# Design review: an antibody Fv against a PTS EIIA type-4 domain

The target is a PTS EIIA type-4 domain-containing protein from Bacillota: MDKPQILLLTHGGWGMSLVKGVRMILGAVDFVDEVPLLPEMTLPEYLGKVKAQVEKLPEGSLILTDVFGGTTTNVGAKLGKDFNIKVYSGLNAPMLLEACSQITFTGALNPDTVLASGQEAVKDVVAEVMNAMNNR

The starting Fv, with its heavy chain (HC) and light chain (LC) each numbered sequentially: VH: EVQLVQSGAEVKKPGSSVKVSCKASGYTFTDYSISWVRQAPGQGLEWMGEIIPEEDFAYYAQKFQGRVTITADESTSTAYMELSSLRSEDTAVYYCARKKEGQTYLAYWGQGTLVTVSS VL: NFMLTQPHSVSESPGKTVTISCTRSSGSIGASYVQWYQQRPGSAPTTVIYRDNERPSGVPDRFSGSIDSSSNSASLTISGLKTEDEADYYCQSLDFIYYNLVFGGGTKLTVL

Predicted starting complex, target first:
């Protein structure tokens, strides 16, 4: 009965910078790993590294990737399908914070609300402020 | 000696599909990926996609996503590229190619397959 | 994907030196290695430079490659031009986001 894990697939490894920020908010977060795609890697090498991590993921774990249609997402999609792990692209800070909060406070993930949180947090901020003022 | 031998020229009608084969020899087929590159008459080289046979994993240039399917048959050491919904602008020589050991450049090329799309 | 822009054609006399440029439209030219291919009419391409400046076995040392970060470009230089060097030349790099191989538009080299 292992707690869910989060696996980040990013170009260059910037996902760990988000984890650092999430730790400032939540404290200990020890259930997030990353497999960065680096420029010198071959694609078979990257696929092999990601596969080794995905096959260890507990049930209910989540894969988060950076660019939809990019290599990290395509690799994630293949392996997520093979191992029945949910995969969401468009990693952002609100998405990661929600996923980490759920694991920290409940011990489980609801992927639908993780996705919704990430999508809902992306706004035209000036337009939102103007709309709120107009609606009183 | 690494060799890539492709299927013969094809004449196709618009809206149909074409499947070009690429038989590899002289190396362990599953150890290396196979890329597909095309060249329209008088035009430059255009990368279409690649397959990693060991993982049965193919990926494509955005322009061809949804129309191209690249597959491999390990038992015959043969890769295939299928392009659907053909248009006149798909008239080209289609090459399969393999990267050099441990490198990212295409070192071994098939002889090319001319696909002509005309009504 | 980014684009790699090459001059459409260049020409030079036998024995002279020619340089073919390859300019990357977005992102750094140094983000991925640049390869150069030679293609003669009716033939598949062959590699003359890889990893920016290395030559495959059998390619004469009069072929050389270089990178210029300030102009965001790569160059193929062919010294001691021979009539057999007349061909189309393509630069190629990797789009590391999508793992696409990106080719330049090609340069026709004429040896007059």
């Amino acid at each position: 009965m292992d707690k869910p894990q989060i696996l980040l697939l990013t170009h260059g490894g910037w996902g760990m910078s988000l984890v650092k920020g999430v730790r400032m908010i939540l404290g200990a977060v020890d259930f997030v790993d990353e497999v960065p795609l680096l420029p010198e890697m071959t694609l078979p090498e990257y696929l092999g590294k990601v596969k080794a991590q995905v096959e260890k993921l507990p049930e209910g774990s989540l894969i988060l990737t950076d660019v939809f249609g990019g290599t990290t997402t395509n690799v994630g999609a293949k392996l997520g399908k093979d191992f029945n792990i949910k995969v969401y692209s468009g990693l952002n800070a609100p998405m990661l914070l929600e996923a980490c909060s759920q694991i920290t406070f409940t011990g489980a993930l609801n992927p639908d609300t993780v996705l919704a949180s990430g999508q809902e947090a992306v706004k035209d901020v000036v337009a939102e402020v103007m709309n709120a003022m107009n609606n009183r | 000696e690494v060799q890539l031998v492709q299927s013969g020229a094809e004449v196709k009608k618009p809206g149909s599909s074409v499947k070009v084969s690429c038989k590899a020899s002289g190396y362990t087929f599953t150890d290396y990926s196979i890329s597909w590159v095309r060249q329209a008459p008088g035009q430059g080289l255009e990368w279409m996609g690649e397959i990693i046979p060991e993982e049965d994993f193919a990926y494509y240039a955005q322009k061809f996503q949804g129309r191209v399917t690249i597959t491999a048959d390990e038992s015959t050491s043969t890769a295939y590229m299928e392009l659907s919904s053909l248009r006149s602008e798909d008239t080209a020589v289609y090459y399969c190619a393999r990267k050099k050991e441990g490198q990212t450049y295409l070192a071994y090329w098939g002889q090319g397959t001319l696909v002509t799309v005309s009504s | 994907n980014f684009m790699l822009t090459q001059p459409h054609s260049v020409s030079e006399s036998p024995g002279k030196t020619v340089t073919i440029s390859c300019t990357r439209s977005s992102g750094s030219i140094g983000a991925s290695y640049v390869q150069w291919y030679q293609q003669r009419p009716g033939s598949a391409p062959t590699t003359v430079i890889y990893r920016d400046n290395e030559r495959p076995s059998g390619v004469p040392d009069r072929f050389s490659g270089s990178i210029d970060s300030s102009s965001n470009s790569a160059s193929l230089t062919i010294s001691g031009l021979k009539t057999e060097d007349e061909a189309d030349y393509y630069c190629q790099s990797l789009d590391f986001i999508y793992y696409n191989l990106v080719f330049g538009g090609g340069t026709k080299l004429t040896v007059l």

All structures and binding effects here are computed predictions, and none comes from an experiment.

## CDR-L3 and CDR-H2

The first round changes LC Phe96→Leu in CDR-L3, and predicted affinity decreases from that of the starting design, which remains the baseline. The phenylalanine lies against target His11, Leu37, Leu38 and Pro39, with a backbone hydrogen bond to His11. Leucine is also hydrophobic but may be too small to cover this patch. The variant cannot be placed reliably on the target, so its contacts are unknown.

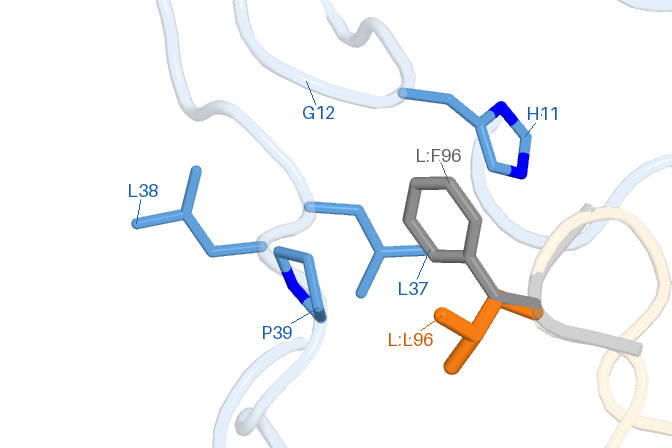
LC Phe96→Leu, with the old side chain gray, the new one orange, and target His11, Gly12, Leu37, Leu38 and Pro39 blue. Dashes in these pictures mark polar contacts in a single prediction; the text goes by what most predictions agree on, which may be fewer bonds.

Pairing LC Phe96→Met with LC Tyr99→Lys comes out behind in the prediction. The baseline's Tyr99 touches target Leu37, Leu43 and Thr71 and hydrogen-bonds to Thr71 and the Met41 backbone. Trading two rings for flexible chains probably costs packing, but no dependable structure emerges, and neither change can be blamed alone.

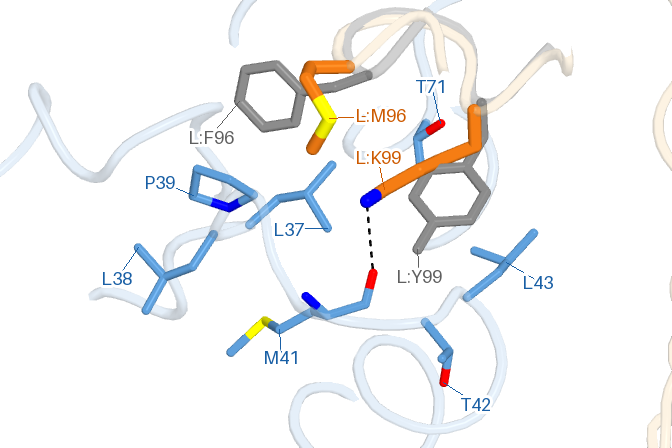
LC Phe96→Met and LC Tyr99→Lys near target Leu37, Pro39, Met41, Leu43 and Thr71.

HC Phe57→Glu in CDR-H2, together with LC Phe96→Ser, is a predicted loss. Phe57 normally rests on the target's helices at Leu47, Asn74, Val75 and Lys78. Both replacements put polar groups where rings cover largely nonpolar surface. That is a plausible cost, though the binding geometry is uncertain and the two effects cannot be separated.

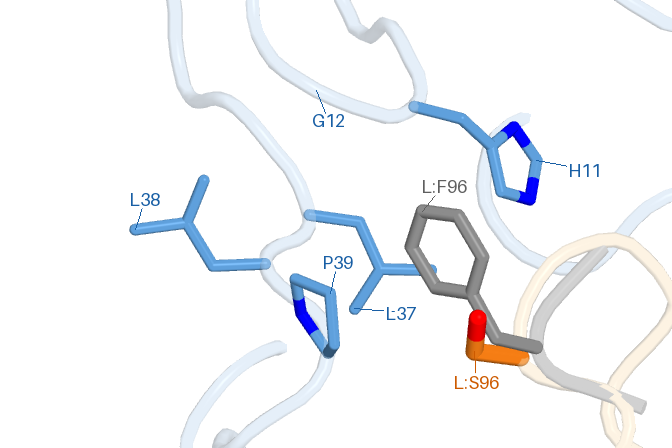
LC Phe96→Ser, laid onto the earlier design's pose, beside target His11, Leu37, Leu38 and Pro39.

On its own, LC Phe96→Glu is predicted to be harmful. The modelled complex is too uncertain to read, but a carboxylate would likely be costly to bury beside target Leu37, Leu38 and Pro39, and it cannot supply the ring's broad face.

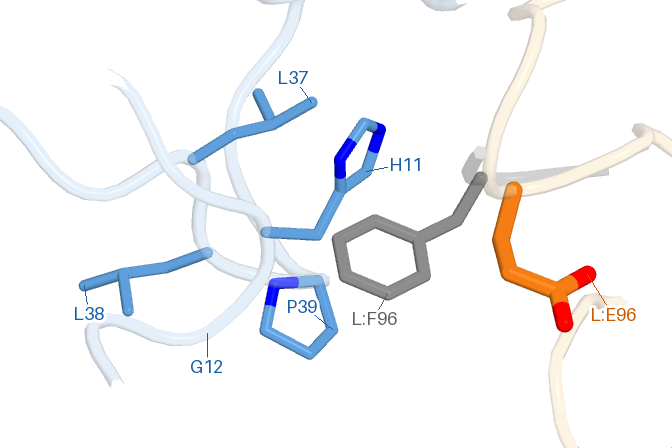
LC Phe96→Glu with target His11, Gly12, Leu37, Leu38 and Pro39.

With HC Glu55→Lys in CDR-H2, predicted affinity is lower, so the starting design is still the baseline. The glutamate forms a salt bridge with target Lys51, leans on Leu47 and has a backbone hydrogen bond to Lys78. Reversing its charge presumably turns attraction into repulsion, although the new lysine's position is unresolved.

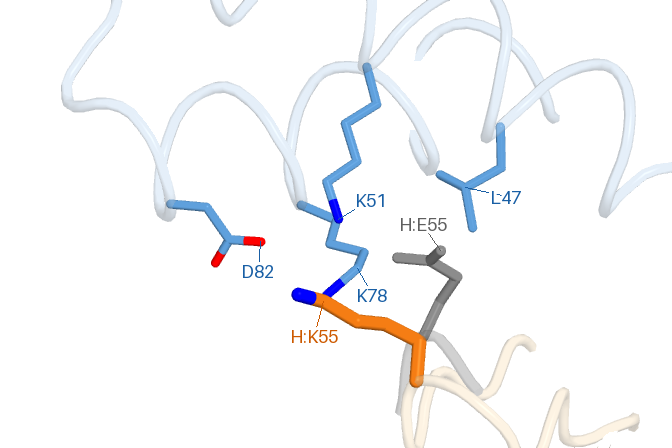
HC Glu55→Lys, laid onto the earlier design's pose, with target Leu47, Lys51, Lys78 and Asp82.

## CDR-L1 and CDR-H3

The next round, LC Ala31→Ile in CDR-L1, gives a large predicted gain and becomes the baseline. Alanine only grazes target Pro39, whereas isoleucine settles against it. The larger, branched side chain may help by covering more of the proline's nonpolar ring.

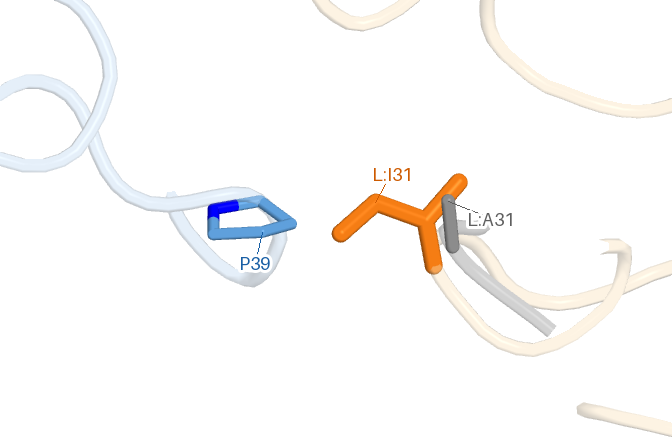
LC Ala31→Ile beside target Pro39.

HC Gly102→Leu in CDR-H3 comes out far behind in the prediction and is dropped. The glycine has no persistent contact with the target, and the variant has no trustworthy placement, so contacts do not explain the result. The loop may need a backbone shape that glycine permits, or lack room for a side chain.

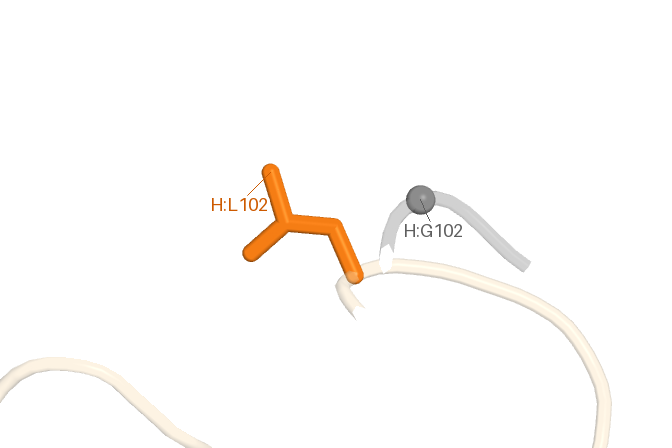
HC Gly102→Leu, with no target residue close enough to be drawn.

## The target's helices and the His11 patch

Predicted affinity decreases with HC Phe57→Ile, and phenylalanine stays. Isoleucine still meets target Leu47 and Lys78 but no longer reaches Asn74 or Val75, suggesting that it takes a ring to span this surface. Elsewhere, HC Glu55 loses its hydrogen bond to target Lys78, LC Ile31 leaves target Pro39, and LC Phe96 leaves target Leu38. New contacts, including HC Thr104 against target Glu40, apparently do not compensate.

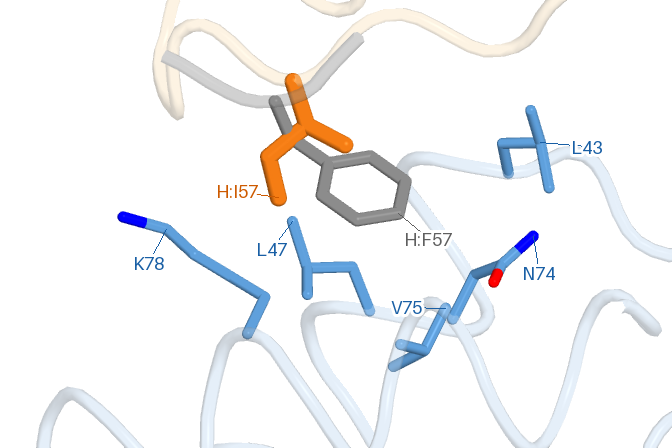
HC Phe57→Ile among target Leu43, Leu47, Asn74, Val75 and Lys78.

LC Ile97→Leu in CDR-L3 is predicted to be helpful and joins the baseline. Both isomers sit against target His11 and Val67 and make the same backbone hydrogen bonds to His11 and Thr71. Moving the branch away from the backbone might ease the loop's fit, but the contacts show no cause. LC Ile31 also loses its packing against target Pro39, so that contact may not be the whole reason for its earlier benefit.

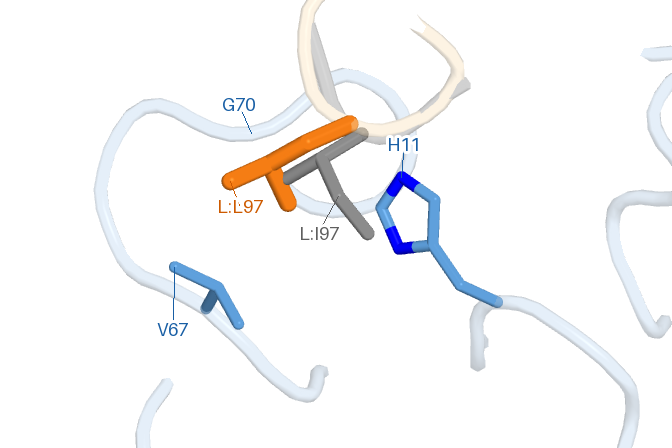
LC Ile97→Leu near target His11, Val67 and Gly70.

HC Phe57→Trp leaves predicted affinity about the same and is not carried forward. Tryptophan retains target Leu47, Asn74, Val75 and Lys78 and adds Leu43. Set beside the isoleucine result, this suggests that aromatic coverage matters here and that phenylalanine already provides enough.

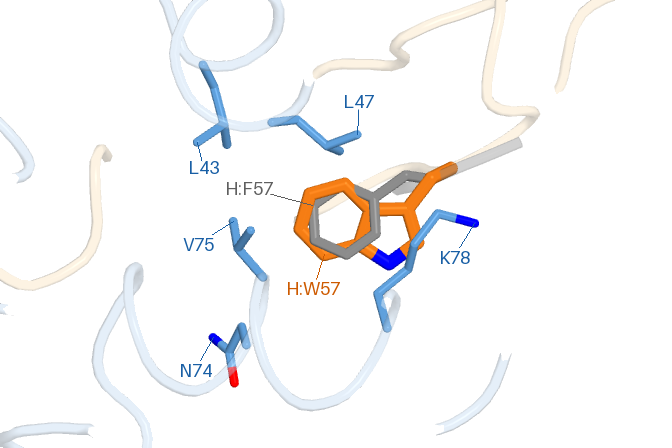
HC Phe57→Trp among target Leu43, Leu47, Asn74, Val75 and Lys78.

## The target surface from Leu37 to Pro44

One round combines HC Tyr59→Asn in CDR-H2 with HC Lys100→Ala in CDR-H3. Predicted affinity increases, and both enter the baseline. Asparagine touches target Leu43 as tyrosine does, while neither residue at HC position 100 steadily engages the target. Nearby, HC Glu50 and HC Phe57 now reach target Leu43, and HC Ile52 reaches target Leu47. Smaller side chains may let CDR-H2 sit closer, but the credit belongs to the pair.

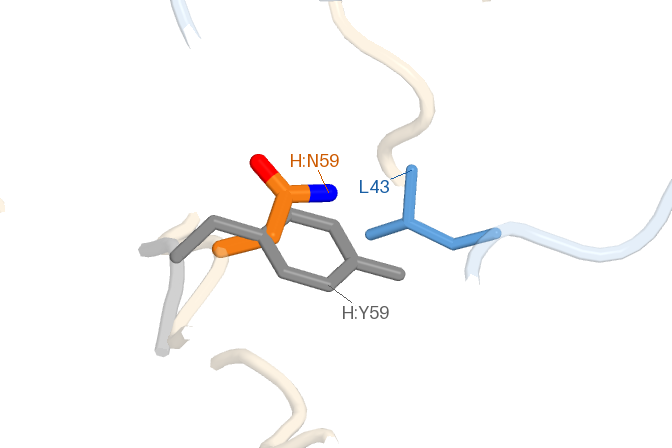
HC Tyr59→Asn beside target Leu43.

LC Tyr99→Lys, now made alone, is a predicted loss and is set aside. In this baseline the tyrosine lies against target Leu37, Met41, Leu43 and Thr71 and hydrogen-bonds to the Leu38 and Met41 backbone. Lysine keeps those bonds and adds one to Pro39, but gives up packing against Met41 and Leu43 and a backbone hydrogen bond to Thr71. Neighbouring contacts shift both ways. Hydrogen bonding seems unable to replace the ring's nonpolar coverage.

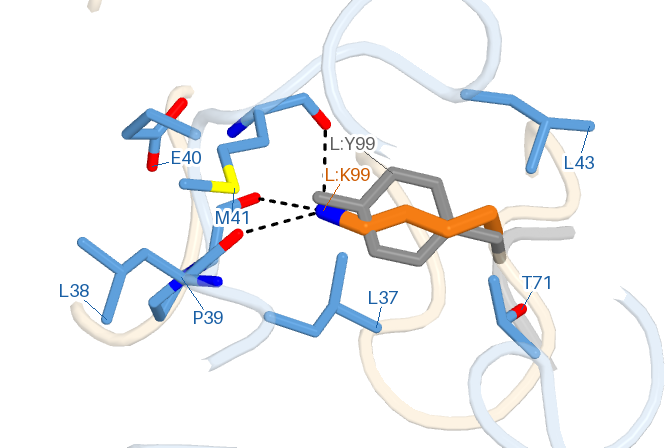
LC Tyr99→Lys with target Leu37, Leu38, Pro39, Met41, Leu43 and Thr71.

When HC Ser33→Val in CDR-H1 accompanies LC Phe96→Ser, predicted affinity is far lower, and neither is kept. Valine preserves the contact with target Pro44. LC Ser96 holds the backbone hydrogen bond to target His11 but loses all the ring's packing, while HC Glu50 and Ile52 part from target Leu43 and Leu47, respectively. The missing ring is a likely contributor, given the other changes at that position, but valine's share is unknown.

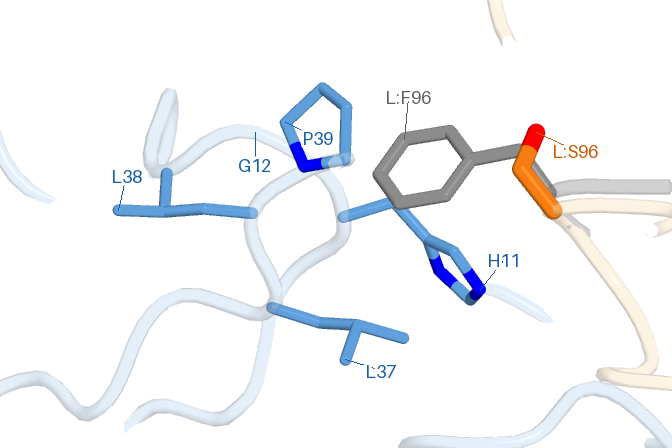
LC Phe96→Ser with target His11, Gly12, Leu37, Leu38 and Pro39.

HC Glu50→Val in CDR-H2 is predicted to be harmful, leaving the baseline as it is. Glutamate rests against target Leu43, which the shorter valine only brushes, so reach may matter more here than hydrophobicity. HC Ser33 also loses target Pro44 and HC Ile52 loses target Leu47, although LC Ile31 regains target Pro39.

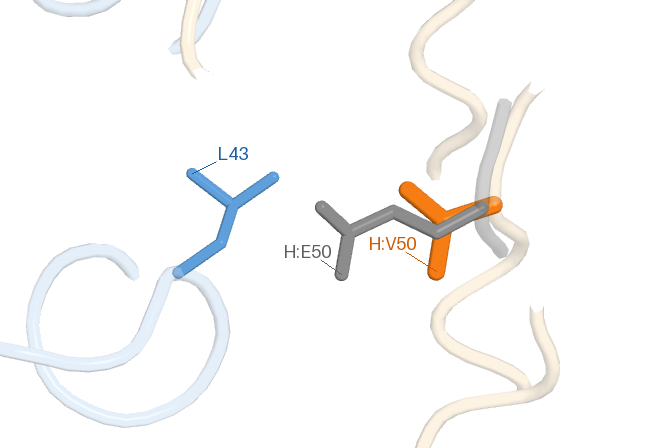
HC Glu50→Val beside target Leu43.

## The whole interface

The best design carries LC Ala31→Ile, LC Ile97→Leu, HC Tyr59→Asn and HC Lys100→Ala. It comes out far ahead of the start in the prediction, with a confidently modelled interface.

Its sequence: VH: EVQLVQSGAEVKKPGSSVKVSCKASGYTFTDYSISWVRQAPGQGLEWMGEIIPEEDFANYAQKFQGRVTITADESTSTAYMELSSLRSEDTAVYYCARKAEGQTYLAYWGQGTLVTVSS VL: NFMLTQPHSVSESPGKTVTISCTRSSGSIGISYVQWYQQRPGSAPTTVIYRDNERPSGVPDRFSGSIDSSSNSASLTISGLKTEDEADYYCQSLDFLYYNLVFGGGTKLTVL

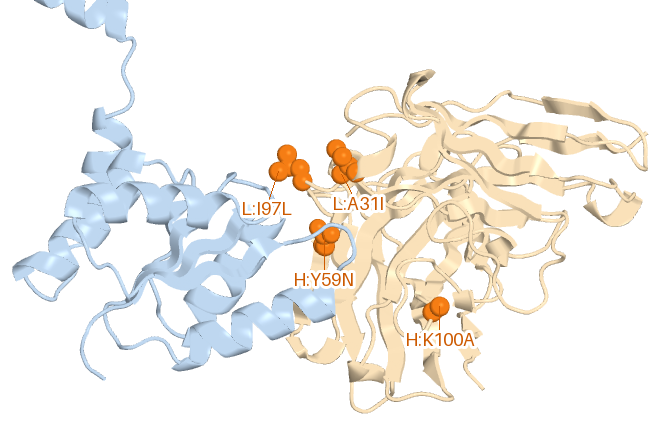
The final complex, with the target pale blue, the binder pale orange and side chains that differ from the start as orange spheres.

The predictions favor a binder that holds this target through CDR-L3 and CDR-H2. In CDR-L3 they favor aromatic side chains: LC Phe96 over target His11 and Leu37 to Pro39, and LC Tyr99 both packing and hydrogen-bonding around target Met41. Between them, LC Leu97 and Tyr98 make backbone hydrogen bonds to target Thr71, with leucine preferred to isoleucine. In CDR-L1, LC Ile31 is preferred to alanine, although its contact comes and goes.

On the target's helices, the predictions favor an aromatic ring at HC position 57 and the negative charge of HC Glu55 facing target Lys51, despite target Asp82 nearby. HC Ile52 and the long side chain of HC Glu50 add packing around target Leu43, and HC Asn59 and Ala100 are supported as a pair. The changes to avoid are replacing the rings at LC 96, LC 99 or HC 57 with nonaromatic side chains, making HC 55 positive, shortening HC 50 to valine, and adding bulk at HC Gly102.